Side-chain swaps in a nanobody against a bacterial DUF1830 protein

The starting design was a 119-residue nanobody (VHH), modelled against a bacterial DUF1830 domain-containing protein. All structures and changes in binding described here were computed, and none was measured.

Target: MISSFELWLETEEYETDLDVTDPCDNFCSIAVTLADGRRYAMNVWTFNFLPLARYDDNYDIREGQEPAKYVLPPDLFVERLDRATLETVIVDLLAKNLMNPNWLCQPD

Starting nanobody: QVKLQESGGGLVQPGGSLRLSCASSVPVFSLNFMGWYRQAPGKQRELVAGIMRFNRKAYADSVKGRFTISRDDAKNTVFLQMNSLTTEDTAVYYCNAHRFVSYEFGYYWGQGTQVTVSS

The two are predicted to dock like this:
């Protein structure tokens, strides 16, 4: 089936020799461009990434520091961060009119 | 606009060490990615090492165990410690950053610093 949108994934920009490739434990920014030219952008996490996001990424706190008391959420949670899963998710969001208007990229 | 300034390149003997620095004009914690690519004569530019958000790191297989990437948020600087250098590490090393602000991506490159590993 040919999609009616183009999907861009930030993680595909890094693809050669990444240490971390687990699609169930990841985060990514994505952009979705519809046929009419509307472009949505959003930050996406897997559900499994949420507990890891509590650590201060400026210092590798997973090795000895207490996790943060709060986390600012992404725009969207998904089970897996791979192209096939995201395409399925975007189709469902579009079909249900769940694309958040705040995700629309502003023309400059 | 993000400006990147590399330093620390030079000439070194095989088995030696160098440390590259890349200073950023914006806070490093605000970048989606900051890291190093390299390009040897006649070859394509390839990823060497990078730091992503949440302190996730990536290394090319050819440098794992020899190179270490780190960041210093107070100095807005990313470092690449290169140990056990071989002649195959000879290249121009470029700092690269990705930024996602206001739902828009930007990609920024430094000017490059030469690393030469030679007897």
């Amino acid at each position: 089936m040919i999609s009616s949108f183009e999907l861009w994934l930030e993680t595909e920009e890094y693809e050669t020799d990444l240490d971390v490739t687990d699609p169930c434990d990841n985060f990514c920014s994505i952009a979705v461009t519809l046929a009419d030219g509307r472009r949505y952008a959003m930050n996406v996490w897997t559900f499994n990434f949420l507990p890891l996001a509590r650590y201060d990424d400026n210092y590798d706190i997973r090795e000895g520091q207490e996790p943060a008391k709060y986390v600012l959420p992404p725009d969207l949670f998904v089970e897996r961060l791979d192209r096939a899963t995201l395409e399925t998710v975007i189709v469902d969001l579009l079909a249900k009119n769940l694309m958040n208007p705040n995700w629309l990229c502003q023309p400059d | 606009q993000v400006k990147l300034q590399e330093s620390g390149g030079g000439l070194v003997q095989p088995g030696g060490s160098l440390r590259l620095s890349c200073a950023s004009s914006v806070p490093v914690f605000s970048l989606n990615f900051m890291g190093w690519y390299r390009q040897a004569p006649g070859k394509q530019r390839e990823l060497v090492a990078g730091i992503m958000r949440f302190n996730r790191k990536a290394y090319a297989d050819s440098v794992k165990g020899r190179f270490t990437i780190s960041r210093d948020d107070a100095k807005n600087t990313v470092f690449l410690q290169m140990n056990s250098l071989t002649t195959e590490d000879t290249a121009v090393y470029y700092c690269n950053a990705h930024r996602f602000v206001s739902y828009e991506f930007g990609y920024y490159w430094g000017q490059g610093t030469q690393v030469t590993v030679s007897s």

Numbering runs sequentially along each chain, with no antibody scheme. The binder's CDR2 lay over an aromatic patch on the target, with its Phe54 against the target's Phe27, Trp45, Phe49 and Ala53, and its Arg56 salt-bridged to the target's Asp25. CDR1 met the target's Glu10 and Tyr14, while CDR3 reached the target's strand residues Trp8, Ser29 and Ala41. Each design was compared with the baseline, meaning the best design up to that point.

1. Should Phe54→Glu be made in CDR2, the prediction ran, recognition of the target would deteriorate sharply. The binder's ring had rested on the target's Phe27, Trp45, Phe49 and Ala53, and the variant could not be placed reliably. A carboxylate is costly to strip of water, and this greasy patch presumably offered nothing in return.

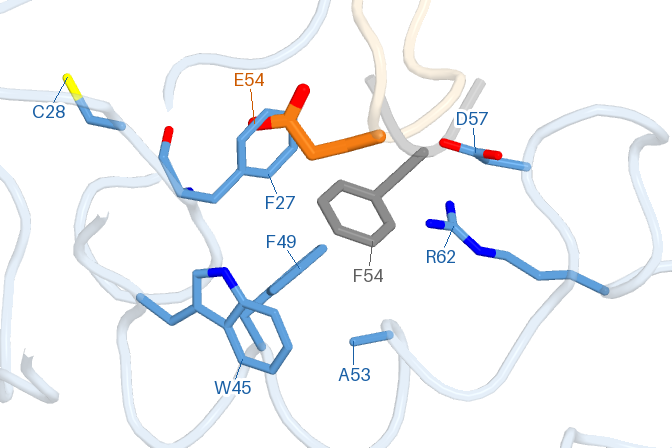
Phe54→Glu laid onto the earlier pose near the target's Phe27, Trp45 and Phe49, with the old side chain gray, the new one orange and target residues blue. In every panel, a dashed line is a polar contact in that particular model; the text counts only contacts that most of the models share.

2. Phe54→Leu probably left the binder holding the target less tightly, by prediction. Again no dependable pose emerged. Leucine is hydrophobic but smaller and not flat, which suggests that the target's aromatic patch needed more than grease.

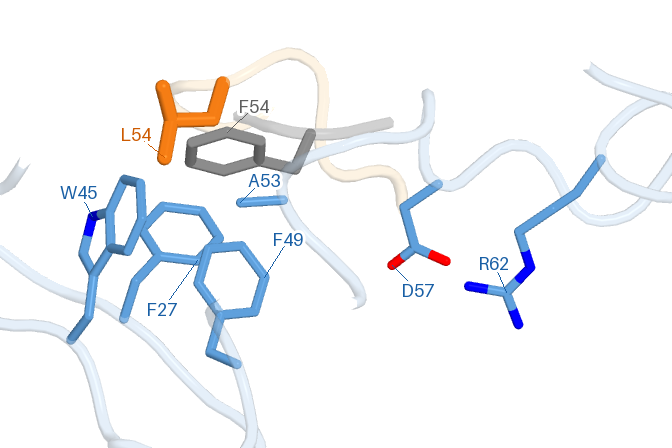
Phe54→Leu beside the target's Phe27, Trp45, Phe49 and Ala53.

3. The predicted binding verdict for Arg53→Val in CDR2 was that it worsened. The binder's arginine had lain against the target's Phe27, and a short, branched valine may not reach that far. With the variant's position uncertain, that remained a guess.

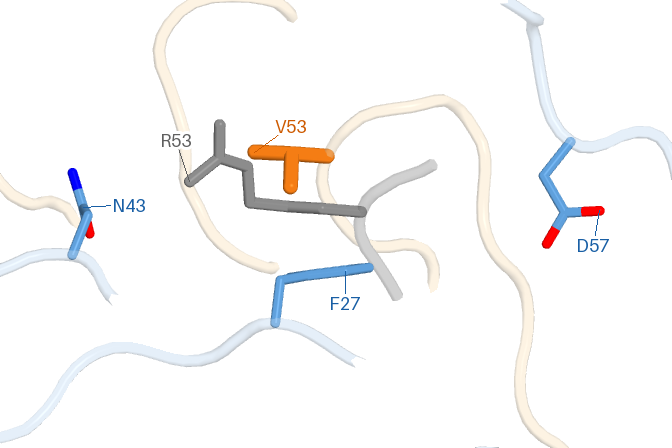
Arg53→Val near the target's Phe27, Asn43 and Asp57.

4. With Phe100→Leu in CDR3, recognition was expected to continue about unaltered. The binder's ring had covered the target's Ser29 and Ala41, which leucine only grazed. That packing apparently contributed little, and the starting design remained the baseline.

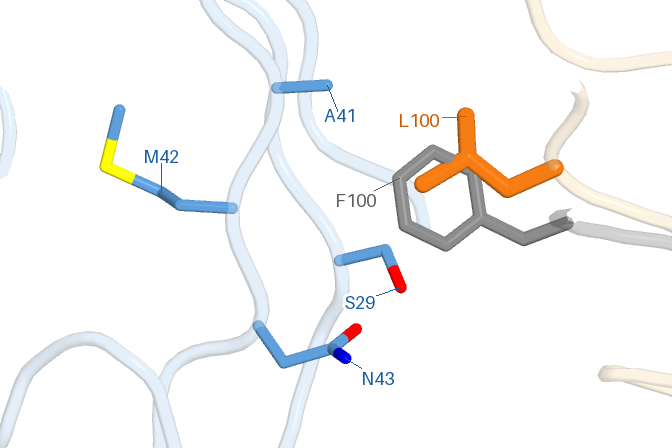
Phe100→Leu facing the target's Ser29 and Ala41.

5. Met52→Arg in CDR2 was predicted to leave the binder gripping more tightly. Like methionine, arginine lay against the target's Tyr14 and Phe27, but it added hydrogen bonds to the target's Asn26 and Phe27 backbone. A flexible stem with a hydrogen-bonding tip plausibly suited this mix of rings and polar groups. Elsewhere, the binder's Arg56 gave up its bond to Asn26, while the binder's Lys57 gained a salt bridge to the target's Asp60. This became the baseline.

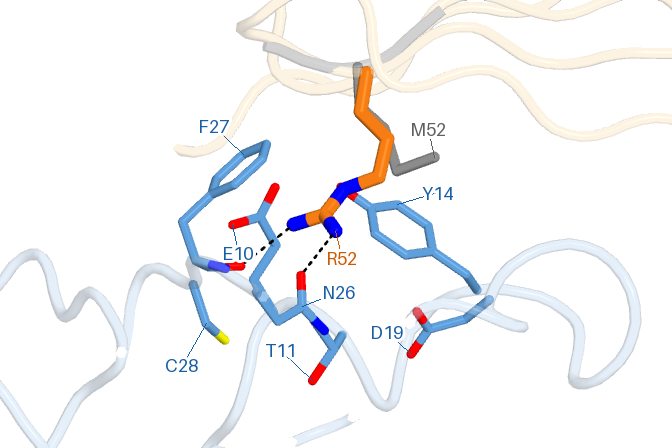
Met52→Arg among the target's Tyr14, Asn26 and Phe27.

6. For Tyr107→Trp in CDR3, the computed verdict on binding was steady. Tyrosine had only brushed the target's Glu13, whereas the larger ring settled against both Glu13 and Tyr14. The binder also lost a hydrogen bond from its Asp73 to the target's Asn58, so gains and losses may have cancelled. The swap was not kept.

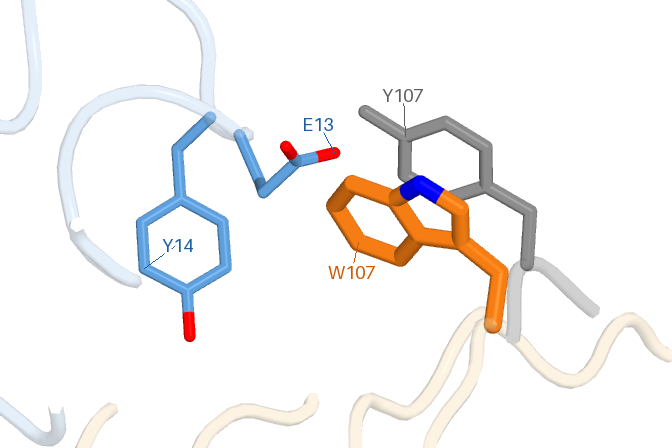
Tyr107→Trp next to the target's Glu13 and Tyr14.

7. Should Val101→Thr + Ser102→Pro be made in CDR3, recognition was expected to improve. The binder's valine had made no lasting contact, and threonine just reached the target's Ala41. Proline traded serine's backbone hydrogen bond to the target's Arg39 for packing against the target's Ala41 and Cys105, while the binder's Phe105 came to rest on Arg39. Proline may also have stiffened the loop, but neither swap was tested alone, so neither could take the credit. Both joined Arg52 in the baseline.

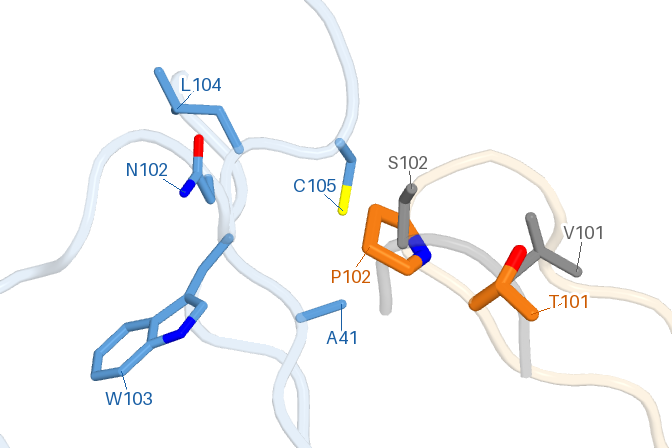
Val101→Thr + Ser102→Pro, with the old binder laid onto the new pose, near the target's Ala41, Trp103 and Cys105.

8. Phe54→Met probably loosened the binder's hold, according to the modelling. Methionine still met the target's Phe27, Trp45 and Phe49 but no longer reached Ala53. As with leucine, a nonaromatic chain seemed to fill this patch less well than a flat ring.

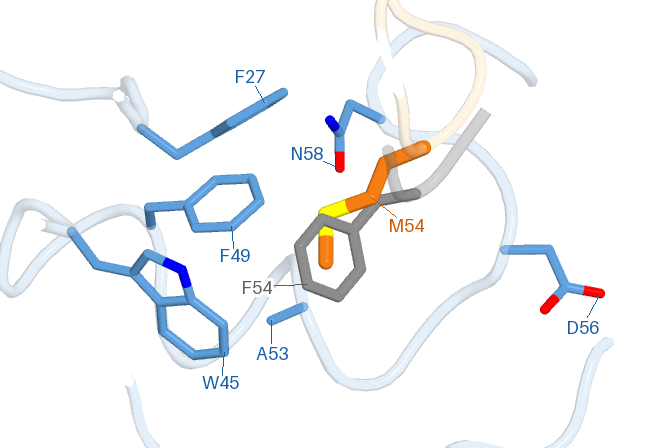
Phe54→Met against the target's Phe27, Trp45 and Phe49.

9. The predicted verdict for Arg52→Trp + Arg56→Trp was much weaker binding. The binder's Arg52 had hydrogen-bonded to the target's Tyr14, Asn26 and Phe27 backbone, and its Arg56 had salt-bridged to the target's Asp25. The tryptophans lost those bonds but spread onto the target's Leu18, Val20, Leu52 and Asn58. Extra packing apparently could not replace polar bonds and positive charge on an acidic target, though the blame could not be divided between the swaps.

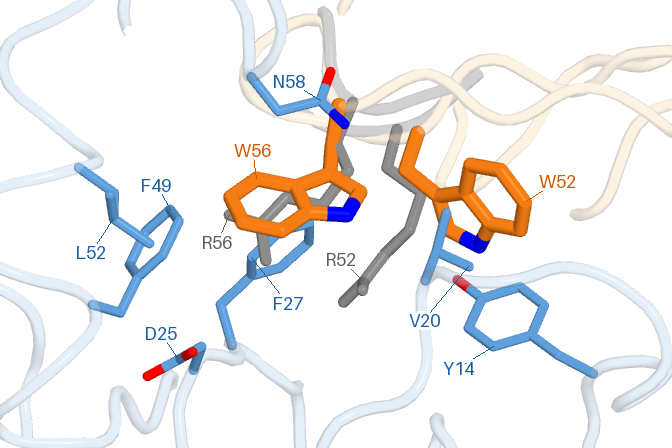
Arg52→Trp + Arg56→Trp among the target's Tyr14, Val20, Asp25, Phe27 and Phe49.

10. With His98→Arg in CDR3, modelled recognition carried on much as before. Arginine kept histidine's packing on the target's Tyr14 and added a hydrogen bond to the target's Glu13 backbone, but the binder's Arg52 lost its bond to Tyr14. That looked like an even exchange, and histidine stayed.

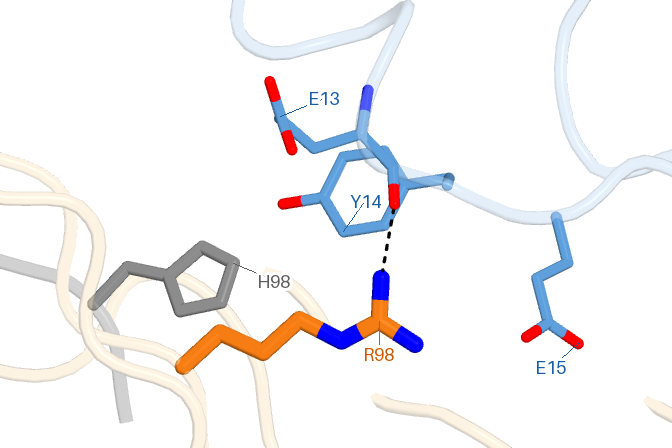
His98→Arg by the target's Glu13 and Tyr14.

11. Tyr107→Trp, now on the baseline carrying Thr101 and Pro102, probably left binding about as tight, as computed. Tyrosine had been resting on the target's Glu13, and tryptophan moved to the target's Trp8. The larger ring seemingly just changed partners, and it was not adopted.

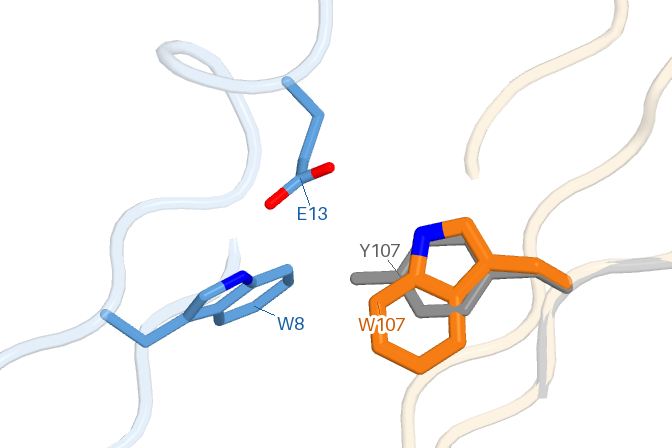
Tyr107→Trp with the target's Trp8 and Glu13.

12. For Tyr107→Asp, the modelled binding verdict was that it worsened. Tyrosine's packing on the target's Glu13 disappeared, and aspartate found no stable partner. Since tryptophan had been tolerated, the likely causes were lost bulk and a negative charge near a glutamate.

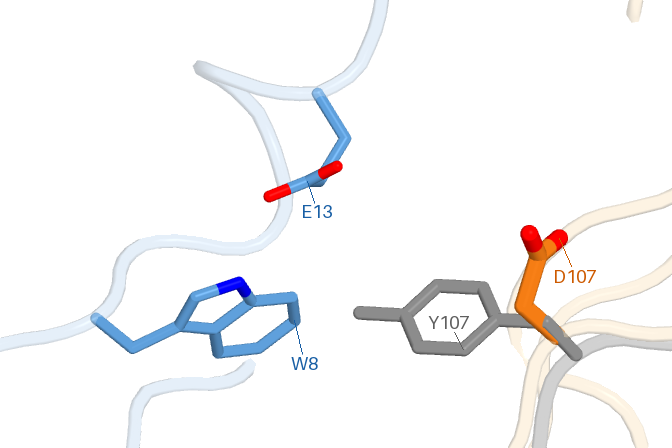
Tyr107→Asp near the target's Trp8 and Glu13.

13. Should Asn55→Ile be made in CDR2, recognition was predicted to deteriorate. Asparagine had sat against the target's Asp56, and isoleucine touched both Asp56 and Asp57, so contact alone did not explain the loss. Perhaps a greasy chain suited these acidic residues poorly, or its branching strained the binder's turn.

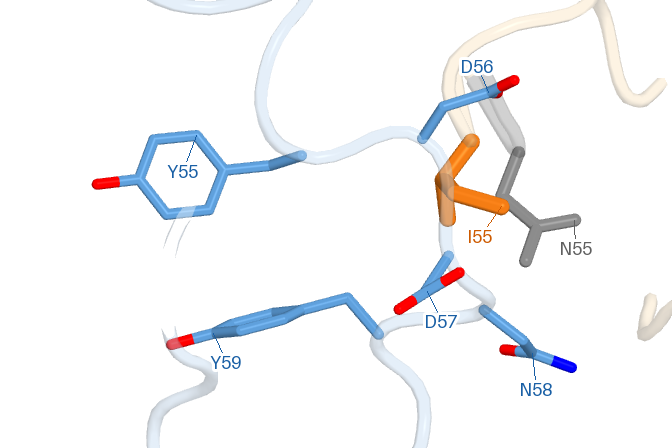
Asn55→Ile beside the target's Asp56 and Asp57.

14. Arg52→Tyr probably left the binder far less tightly bound, going by the prediction. Tyrosine packed against the target's Tyr14 and Leu18, but lost arginine's hydrogen bonds and its contact with the target's Phe27. The binder's Arg56 regained a bond to the target's Asn26 without rescuing the design. Together with the methionine and tryptophan results, this suggested a site suited to a slender chain with a donor tip.

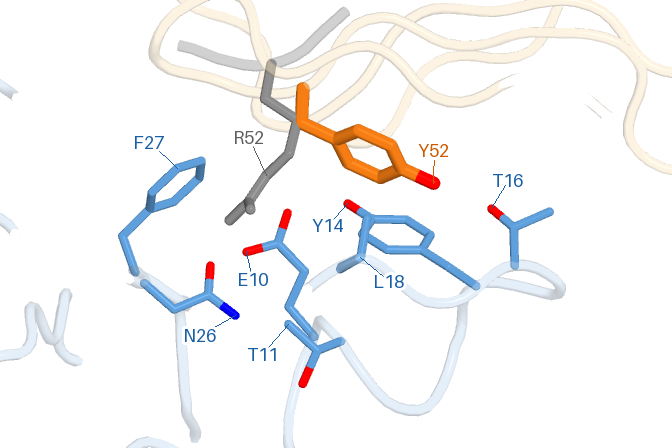
Arg52→Tyr among the target's Tyr14, Leu18, Asn26 and Phe27.

15. The computed verdict for Phe54→Ala + Arg56→Thr was greatly worsened binding. The swaps removed the binder's ring from the target's aromatic patch and its charged partner for the target's Asp25, and no trustworthy pose was found. Earlier designs made losing Phe54 a likely contributor, but threonine's share was unknown.

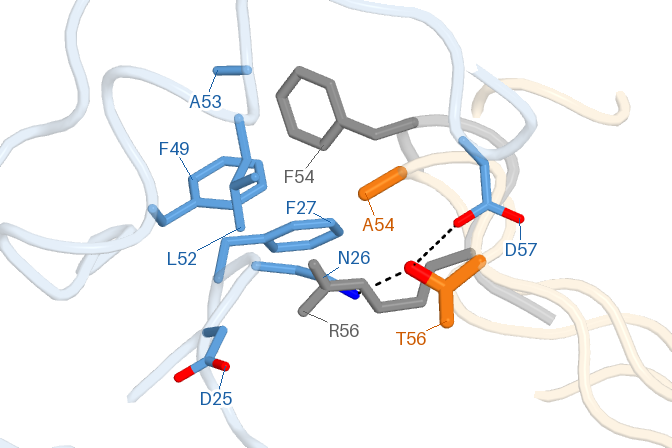
Phe54→Ala + Arg56→Thr near the target's Asp25, Phe27, Phe49 and Ala53.

16. With Tyr103→Ile in CDR3, recognition was predicted to improve. Tyrosine had only skimmed the target's Cys105, and isoleucine did no more at the target's Gln106. The binder's neighboring Pro102, however, gained packing on the target's Trp103 and a backbone-to-backbone hydrogen bond with Gln106, so the smaller side chain may have let the loop settle. The gain came even though the binder's Arg56 let go of the target's Asp25 and replaced Arg52 as the partner of the target's Asn26. This became the baseline.

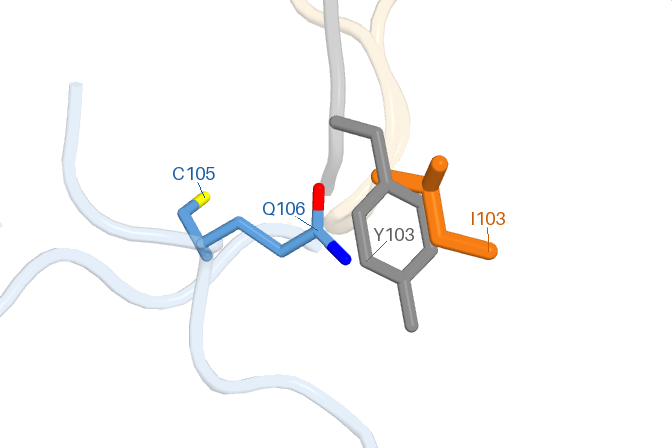
Tyr103→Ile next to the target's Cys105 and Gln106.

17. Asn32→Gln in CDR1 probably left the binder with a much weaker grip, as modelled. Asparagine had hydrogen-bonded to the target's Ser29, whereas glutamine only glanced off the target's Glu10, Tyr14, Ser29 and Asn43. The binder's Phe100 and Phe105 also lost packing on the target's Glu10 and Ala41, respectively. One extra methylene apparently misplaced the amide and disturbed CDR3, and the swap was dropped.

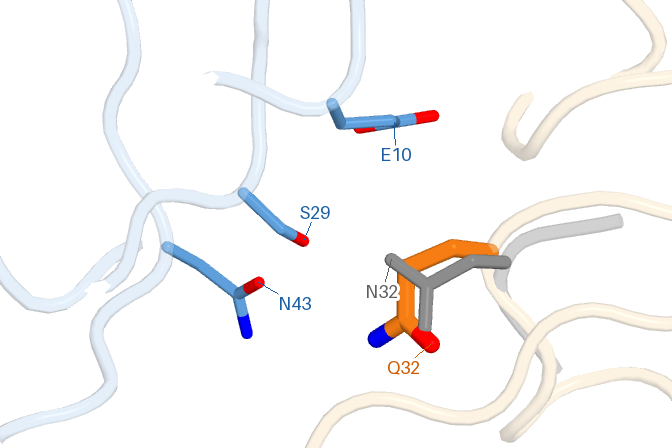
Asn32→Gln among the target's Glu10, Ser29 and Asn43.

The best overall was design 16, carrying Met52→Arg + Val101→Thr + Ser102→Pro + Tyr103→Ile. It was predicted to bind far better than the start, with moderate confidence in the modelled interface. In that model the binder's Arg52 also formed a salt bridge with the target's Glu10.

Final nanobody: QVKLQESGGGLVQPGGSLRLSCASSVPVFSLNFMGWYRQAPGKQRELVAGIRRFNRKAYADSVKGRFTISRDDAKNTVFLQMNSLTTEDTAVYYCNAHRFTPIEFGYYWGQGTQVTVSS

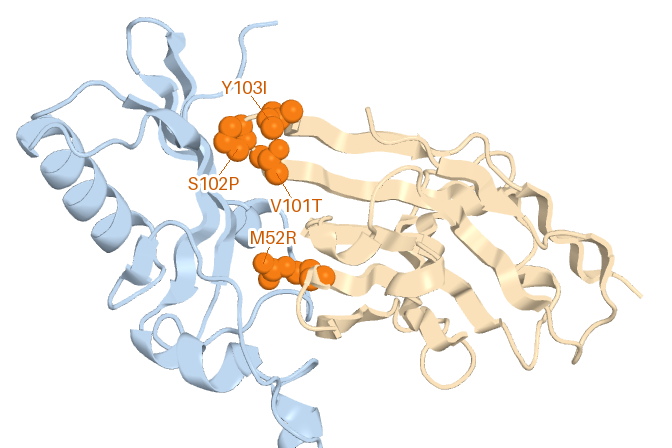
The final complex, with the target pale blue, the binder pale orange and side chains that differ from the start as orange spheres.

For this target, the predictions favored an interface anchored by CDR2. They preferred phenylalanine at binder position 54, on the target's Phe27, Trp45, Phe49 and Ala53, and arginine at 52, lying along the target's Tyr14 and Phe27 with its tip hydrogen-bonded. Arg53 and Asn55 were worth keeping, as was the short amide of Asn32 in CDR1, facing the target's Ser29. The binder's Arg56 was never swapped alone, and its salt bridge appeared dispensable.

In CDR3, the predictions favored Thr101 and Pro102 as a pair, followed by the smaller Ile103, with the loop against the target's Ala41, Trp103 and Gln106. Binder positions 98 and 100 tolerated the swaps tried, and 107 accepted either tyrosine or tryptophan. They argued against acids at 54 or 107, nonaromatic residues at 54, rings at 52, branched hydrophobes at 53 or 55, and a longer amide at 32.